# Minibinder substitutions against a Bacillus acetyltransferase

The target is a GNAT-family acetyltransferase from Bacillus.

Target sequence: MYFCECLNDSNLPSTPIHETIKLASLDDIERIMKLRSDIAEFPAANESEKMLRQAIETNTGRTYYIEKDGAIIASSSTSAENSLSAMVVGVCTHPNHRGNGYASLILQKMIQDFTNEGRTLCLFYNNPAAGRIYKRLGFKDIGMWTMYR

Starting binder: MTKEEFIEKLLDNAYDILKNLTKRGYSPEQILSRLISAFEFMLEMNGIEYDYEEVLKLIEEFYEEYKKR

Predicted starting complex, target first:
Amino acid sequence: MYFCECLNDSNLPSTPIHETIKLASLDDIERIMKLRSDIAEFPAANESEKMLRQAIETNTGRTYYIEKDGAIIASSSTSAENSLSAMVVGVCTHPNHRGNGYASLILQKMIQDFTNEGRTLCLFYNNPAAGRIYKRLGFKDIGMWTMYR
Amino acid sequence: MTKEEFIEKLLDNAYDILKNLTKRGYSPEQILSRLISAFEFMLEMNGIEYDYEEVLKLIEEFYEEYKKR
């Protein structure tokens, strides 16, 4: 896996974000889990829901989302927040809404917010296509992460 | 794999990050923050229980040992 970080918002478009991007509360968890369950790449729901609830309750992670017609259709979260950094996790868009740039818009909002707070966003990725998206937003590789057996 | 064995593997990965960021002129605080977030993420992803102070102490000790080399 590549480990990368986004230090600031200097690569973001100067235009305002045209979608309403909301920050999840505990009341939104069920709808977030519904989105994730419709995406084949996501792991089984039980542990994911516990992690999401715990992050919100302990203030160690946030979840941003876009909704259309009462359904959450795109989401991204942070975990492992500390005073200087946080880990981006759970980036997804419902298959029926892909190709509209919603994940990129959510990431832009997250970069703005964390930059304003003096915090760096970090993430792990394997997929080169995902890596190109992140690098376009201002993420830069800082190392490789390999788990040995 | 035990928690201790998993942590040893995380430390093996942390060495490259620490070395790269040190060469780029990052402060100790900047390096520690990235390593702490990465460790917490990896422990959480693997369902391994931990507390923040445990990870903080582990990373601080690891960094201090790196500096002696």

Every structure and outcome here is computed; none comes from measurement.

## 1. Ser33Ala

Binder Ser33, in helix 2, touches target Leu84, and its backbone hydrogen-bonds to target Asn82 and Ser85. Is Ser33Ala predicted to bind more weakly than the starting design, or more strongly?

Result: Probably neither, so the starting design stays. Alanine keeps all three contacts, suggesting that the hydroxyl is dispensable.

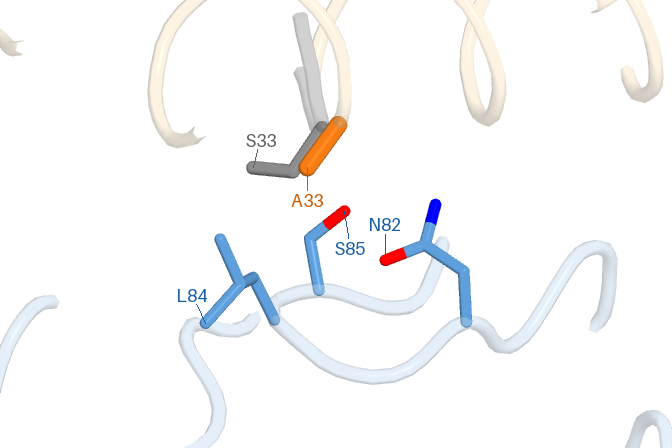
Ser33Ala (old side chain gray, new orange) with target Asn82, Leu84 and Ser85 (blue). Only one of the repeated predictions is pictured each time, with dashes for its possible hydrogen bonds; the text follows the consensus of the predictions, so the two can differ.

## 2. Leu10Asn+Glu44Gln

Binder Leu10, in helix 1, lies against target Trp145 and Met147; binder Glu44, in helix 2, touches target Met51. What does Leu10Asn+Glu44Gln do to predicted affinity?

Result: Predicted affinity rises, and this mutant becomes the best design so far. Asn10 trades its packing for a hydrogen bond to target Trp145. Gln44 keeps its contact and hydrogen-bonds to target Ser79. Either well-placed amide could explain the gain.

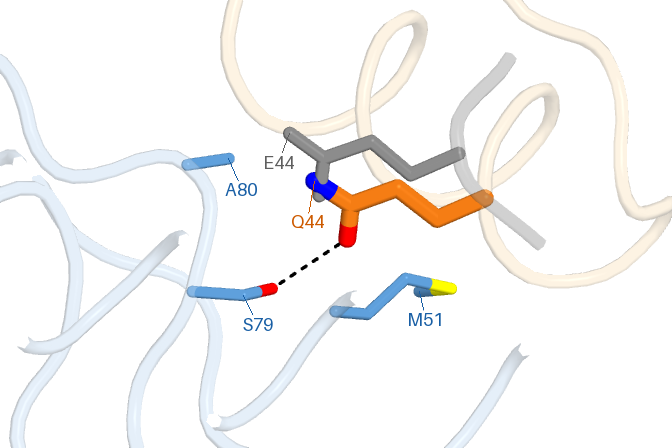
Glu44Gln with target Met51, Ser79 and Ala80.

## 3. Ala38Phe+Gln44Ile

Binder Ala38, in helix 2, nestles among target Phe3, Phe124 and Trp145, while binder Gln44 bonds to target Ser79. Is Ala38Phe+Gln44Ile predicted to bind more tightly than the best design so far?

Result: No; predicted binding is far weaker, and both substitutions are dropped. Phe38 loses target Phe3, and Ile44 cannot make the hydrogen bond. A ring may be too bulky for this aromatic cluster.

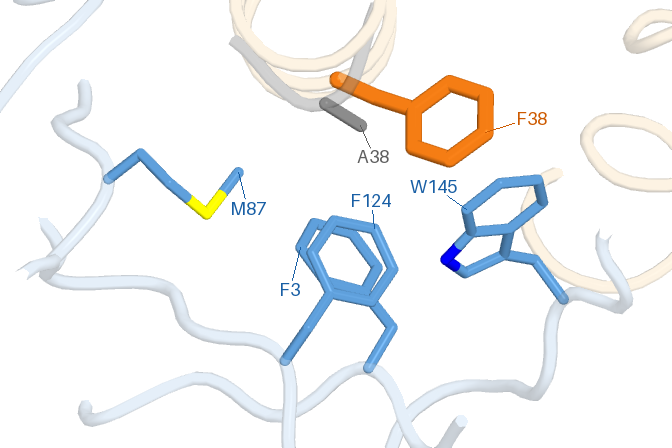
Ala38Phe with target Phe3, Phe124 and Trp145.

## 4. Leu21His+Tyr26Ala+Ala38Arg

Binder Leu21 (helix 1) touches target Ile142, binder Tyr26 (loop) hydrogen-bonds to target Glu5, and binder Ala38 faces the aromatic cluster. How does Leu21His+Tyr26Ala+Ala38Arg affect modelled recognition?

Result: Predicted recognition suffers badly, and the mutant is discarded. No reliable bound arrangement emerges. Burying a long, charged arginine among aromatic rings is one plausible cause.

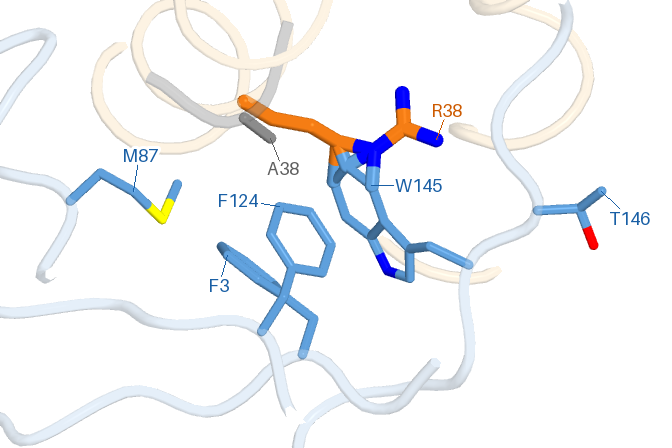
Ala38Arg with target Phe3, Phe124 and Trp145.

## 5. Asn20Lys+Tyr26Ile+Glu29His

Binder Asn20 (helix 1) hydrogen-bonds to the backbone of target Ile142, binder Tyr26 bonds to target Glu5, and binder Glu29 (helix 2) grazes target Leu84. Is Asn20Lys+Tyr26Ile+Glu29His expected to bind more weakly or more strongly?

Result: About equally, by prediction, so nothing is adopted. Lys20 rests on target Ile142, Ile26 loses contact, and His29 remains marginal. Binder Arg24 gains a salt bridge to target Glu5, perhaps offsetting the lost hydrogen bonds.

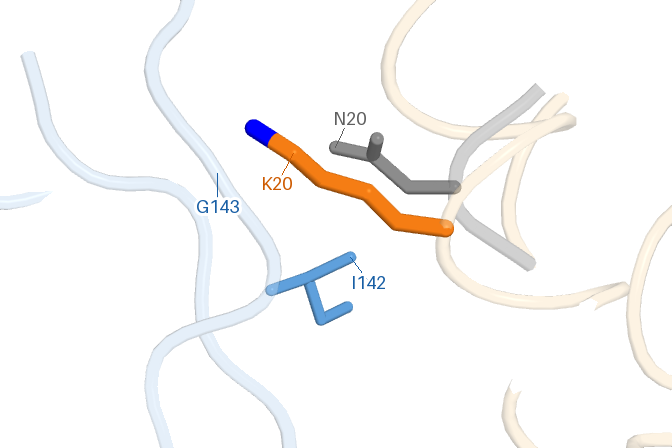
Asn20Lys with target Ile142 and Gly143.

## 6. Ala14Val

Binder Ala14, in helix 1, only brushes target Trp145. What does Ala14Val do to computed affinity?

Result: Predicted affinity holds steady, and alanine stays. Valine packs against the tryptophan, but binder Ala38 loses that ring and binder Ile17 loses target Gly143. The changes may cancel.

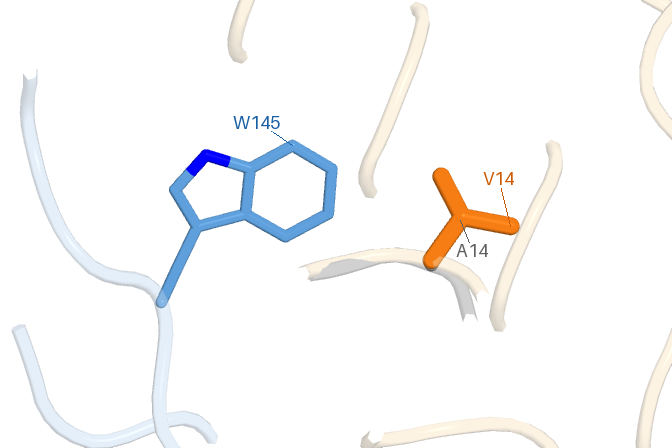
Ala14Val with target Trp145.

## 7. Arg24Ile+Phe41Trp

Binder Arg24 (helix 1) touches target Ile142 and hydrogen-bonds to the backbone of target Asp141. Binder Phe41 (helix 2) sits against target Met87, Val89 and Phe124. Is Arg24Ile+Phe41Trp predicted to bind more tightly?

Result: No; modelled binding is weaker, and neither substitution is kept. Ile24 falls out of contact, while Trp41 exchanges target Val89 for target Met1 and Met147. The wider ring apparently does not repay the losses.

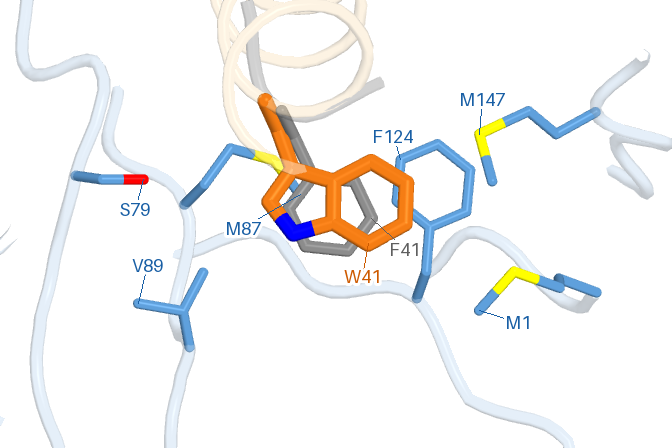
Phe41Trp with target Met87, Val89, Phe124 and Met147.

## 8. Ile17Phe+Asn20Leu+Arg24Trp

Binder Ile17 (helix 1) covers target Phe3, Gly143 and Trp145, while binder Asn20 and Arg24 hydrogen-bond to the target's backbone. What happens to modelled recognition with Ile17Phe+Asn20Leu+Arg24Trp?

Result: Predicted recognition falls sharply, and the mutant is set aside. Phe17 loses target Gly143; Leu20 and Trp24 merely touch target Ile142. Both backbone bonds vanish, and hydrophobic bulk seems a poor replacement along this strand.

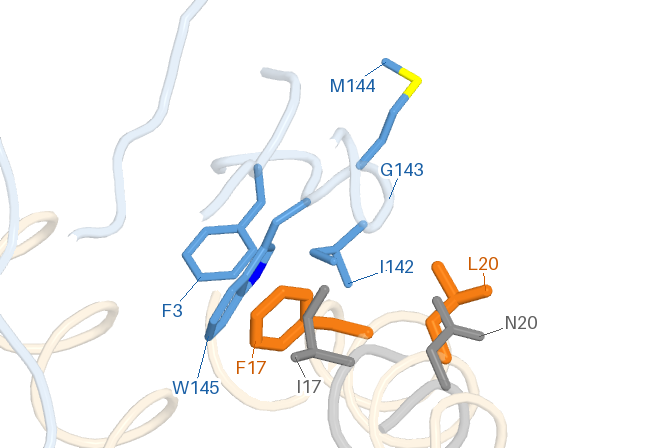
Ile17Phe+Asn20Leu with target Phe3, Ile142, Gly143 and Trp145.

## 9. Tyr26His+Ser33Asn+Phe41Tyr

Binder Tyr26 bonds to target Glu5, binder Ser33 adjoins target Asn82, Leu84 and Ser85, and binder Phe41 covers target Met87, Val89 and Phe124. Would Tyr26His+Ser33Asn+Phe41Tyr weaken or strengthen predicted binding?

Result: Probably neither, so none is carried forward. His26 preserves the hydrogen bond and Tyr41 the packing. Asn33 loses its bond to target Ser85 but adds one to target Asn82. Similar chemistry seems to do similar work.

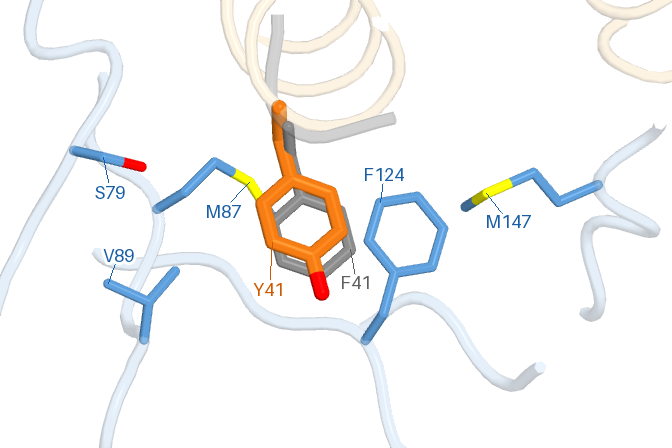
Phe41Tyr with target Met87, Val89 and Phe124.

## 10. Met1Phe+Tyr26Phe

The binder's terminal Met1 touches target Arg149, and its Tyr26 bonds to target Glu5. What does Met1Phe+Tyr26Phe do to computed affinity?

Result: Predicted affinity drops steeply, and both are rejected. Phe1 adds target Tyr148. Phe26 touches target Glu5 and Leu7 without hydrogen bonding, and binder Arg24 loses its contacts. Mutant 5 tolerates losing the tyrosine's bond, so the missing hydroxyl is probably not the whole explanation.

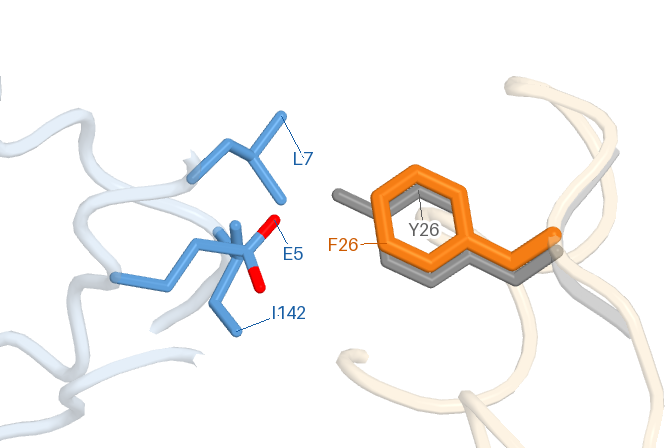
Tyr26Phe with target Glu5, Leu7 and Ile142.

## 11. Ser33Trp+Gly47Trp

Binder Ser33 adjoins target Asn82, Leu84 and Ser85; binder Gly47, in a loop, has no lasting contact. Is Ser33Trp+Gly47Trp expected to bind more tightly?

Result: No; predicted binding is much weaker, and neither stays. Trp33 keeps the backbone bonds and Trp47 reaches target Met1 and Met147, but binder Gln44 loses its hydrogen bond. Crowding, or losing a flexible loop glycine, may be responsible.

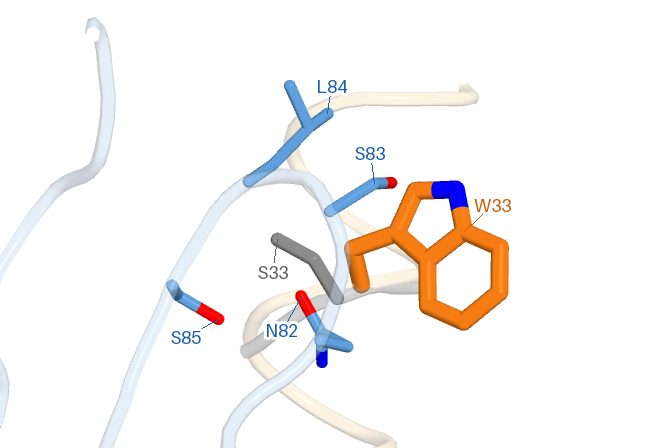
Ser33Trp with target Asn82, Leu84 and Ser85.

## 12. Ser33Gly

Binder Ser33 rests on target Leu84 and bonds through its backbone to target Asn82 and Ser85. How does Ser33Gly affect modelled recognition?

Result: Predicted recognition suffers, so serine stays. The backbone bonds survive, but the leucine contact disappears. Since alanine is tolerated, one side-chain carbon probably suffices for packing and for steadying the helix.

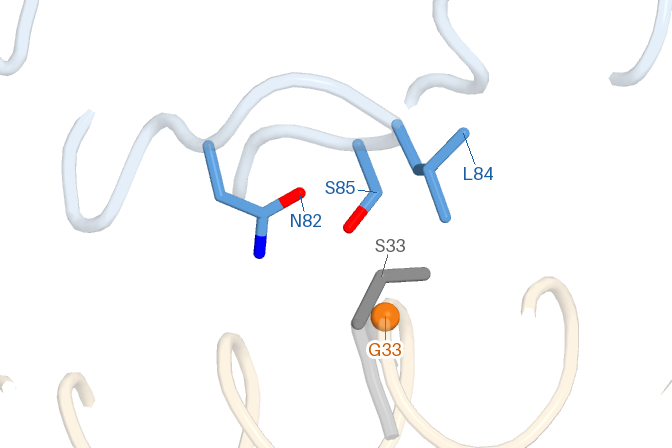
Ser33Gly with target Asn82, Leu84 and Ser85.

## 13. Leu21Gly+Glu40Trp

Binder Leu21 touches target Ile142, and binder Glu40 (helix 2) touches target Ala80. Is Leu21Gly+Glu40Trp predicted to bind more weakly or more strongly?

Result: Far more weakly, by prediction, and the mutant is dropped. The complex cannot be modelled with confidence. Glycine may loosen helix 1, or tryptophan may crowd the target.

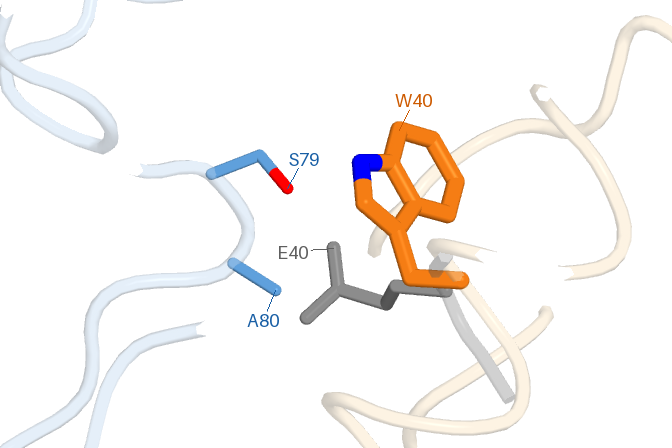
Glu40Trp with target Ser79 and Ala80.

## 14. Asn13Ser

Binder Asn13, in helix 1, touches target Trp145 and Thr146 and hydrogen-bonds to the latter's backbone. What does Asn13Ser do to computed affinity?

Result: Predicted affinity rises, making this the best design so far. Serine keeps the hydrogen bond and the tryptophan contact, and binder Leu35 now reaches target Trp145 too. The shorter side chain may allow a snugger fit.

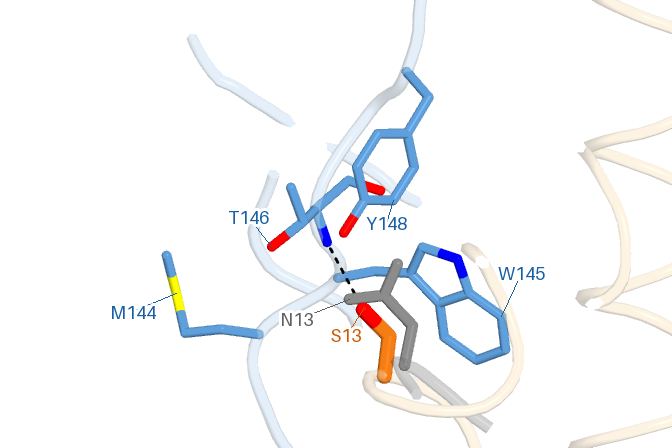
Asn13Ser with target Trp145 and Thr146.

## 15. Phe6Tyr

Binder Phe6, in helix 1, skims target Tyr148. Is Phe6Tyr predicted to bind more tightly than the best design so far?

Result: No; computed binding is weaker, so phenylalanine stays. Tyr6 hydrogen-bonds to the backbone of target Tyr148, but binder Met42, Gln44 and Glu49 lose contacts with target Phe124, Ser79 and Lys50, respectively. The new bond may shift the binder unfavorably.

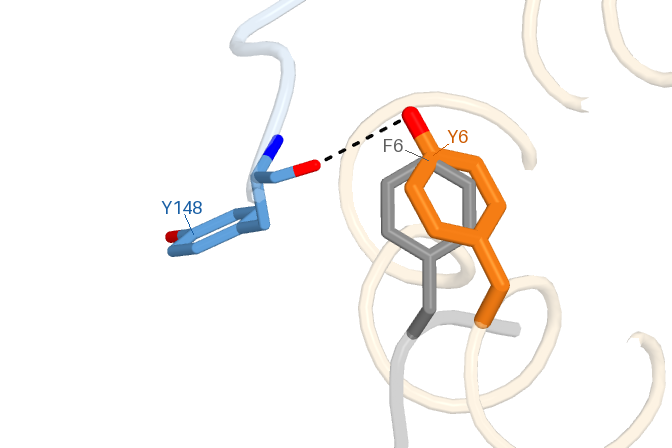
Phe6Tyr with target Tyr148.

## 16. Ser33Ala+Asp51Thr

Binder Ser33 adjoins target Asn82, Leu84 and Ser85, while binder Asp51 lies in a loop without stable contacts. What happens to modelled recognition with Ser33Ala+Asp51Thr?

Result: Predicted recognition looks essentially the same, and neither is adopted. Ala33 again preserves the contacts, and Thr51 makes none.

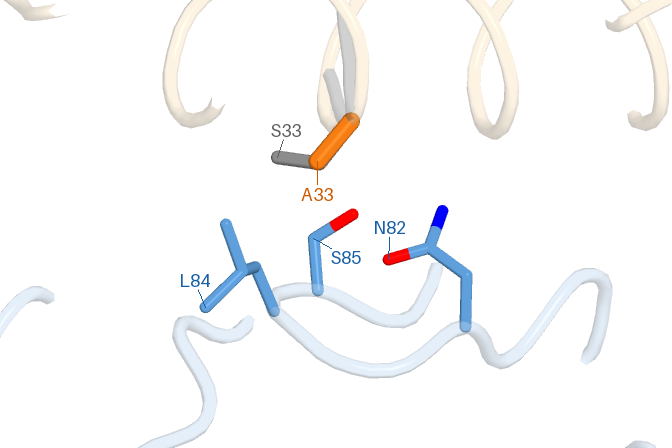
Ser33Ala with target Asn82, Leu84 and Ser85.

## 17. Leu43Phe+Asn46Ala+Arg69Gln

Binder Leu43 (helix 2) and terminal Arg69 make no steady contact; binder Asn46 (helix 2) grazes target Tyr148 and Arg149. Is Leu43Phe+Asn46Ala+Arg69Gln expected to bind more weakly or more strongly?

Result: More strongly, by prediction, and it becomes the best design so far. None of the new residues holds a target contact, though binder Met45 now meets target Met147. Contacts explain little here; a better-supported helix 2 is one possibility.

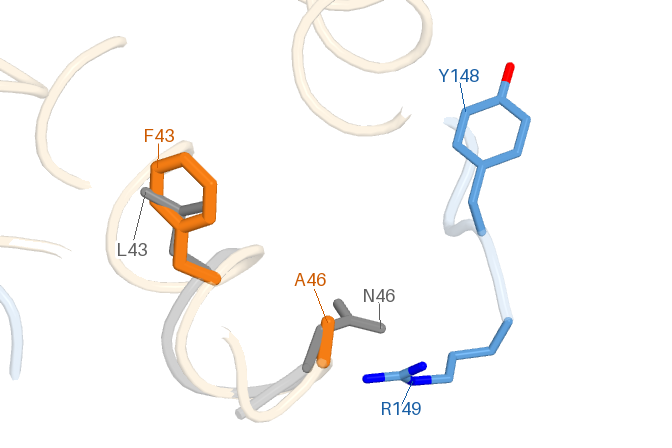
Leu43Phe+Asn46Ala with target Tyr148 and Arg149.

## 18. Asn10Val+Arg34Lys+Gln44Glu

Binder Asn10 and Gln44 hydrogen-bond to target Trp145 and Ser79, respectively. Binder Arg34 (helix 2) forms a salt bridge with target Glu5 and a hydrogen bond with target Thr120. What does Asn10Val+Arg34Lys+Gln44Glu do to computed affinity?

Result: Predicted affinity plunges, and all three are rejected. Lys34 keeps the salt bridge and Val10 packs against target Trp145 and Met147, but all three hydrogen bonds disappear, which plausibly explains the decline.

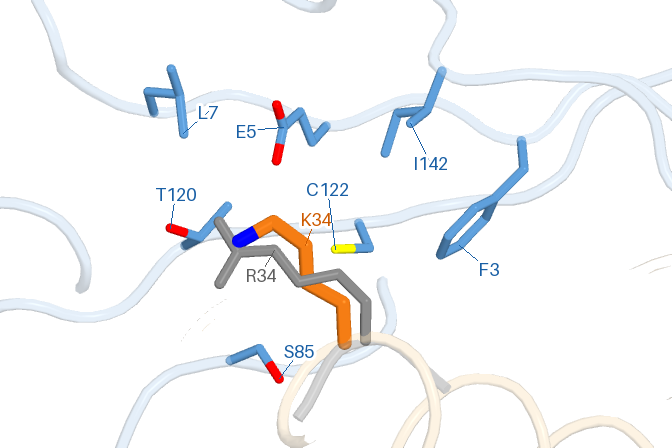
Arg34Lys with target Glu5, Thr120 and Cys122.

## 19. Ile17Leu

Binder Ile17 now touches target Phe3, Ile142, Gly143 and Trp145. How does Ile17Leu affect modelled recognition?

Result: Predicted recognition suffers greatly, so isoleucine stays. Leucine loses only target Gly143, as phenylalanine does in mutant 8. That small change hardly explains the drop, but isoleucine's branching near the backbone may suit this spot.

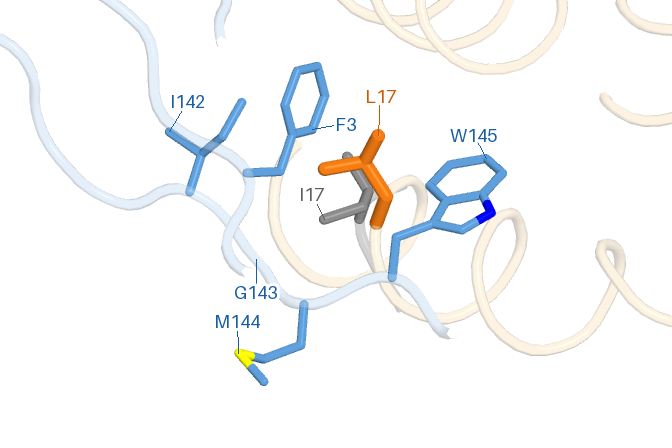
Ile17Leu with target Phe3, Ile142, Gly143 and Trp145.

## The final design

Mutant 17 is best overall, carrying Leu10Asn+Asn13Ser+Leu43Phe+Glu44Gln+Asn46Ala+Arg69Gln. It is predicted to bind far better than the starting design, through a confidently modelled interface.

Final binder: MTKEEFIEKNLDSAYDILKNLTKRGYSPEQILSRLISAFEFMFQMAGIEYDYEEVLKLIEEFYEEYKKQ

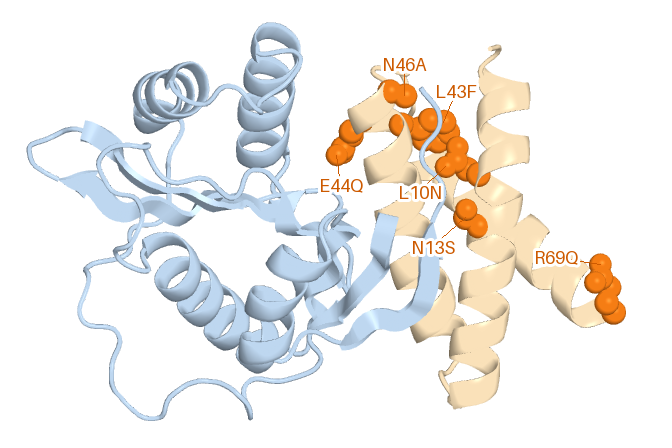
The final complex, with the target pale blue, the binder pale orange and substituted side chains as orange spheres.

## What the target wants

The predictions favor close hydrophobic packing around target Phe3, Phe124 and Trp145, edged with hydrogen bonds. Single substitutions give the clearest guidance on the binder: isoleucine at 17, serine at 13, phenylalanine at 6, and serine or alanine at 33.

Combined substitutions suggest, less firmly, a small Ala38, phenylalanine or tyrosine at 41, and Leu21 against target Ile142. They also favor binder Asn10, Arg24, Arg34 and Gln44 as polar partners for target Trp145, Asp141, Glu5 and Ser79, respectively. Binder Phe43, Ala46 and Gln69 help as a group.

The predictions generally disfavor bulk at binder position 38, glycine in the contacting helices, and exchanging hydrogen bonds for large hydrophobic groups. A new contact is no guarantee of improvement, especially when established ones are lost.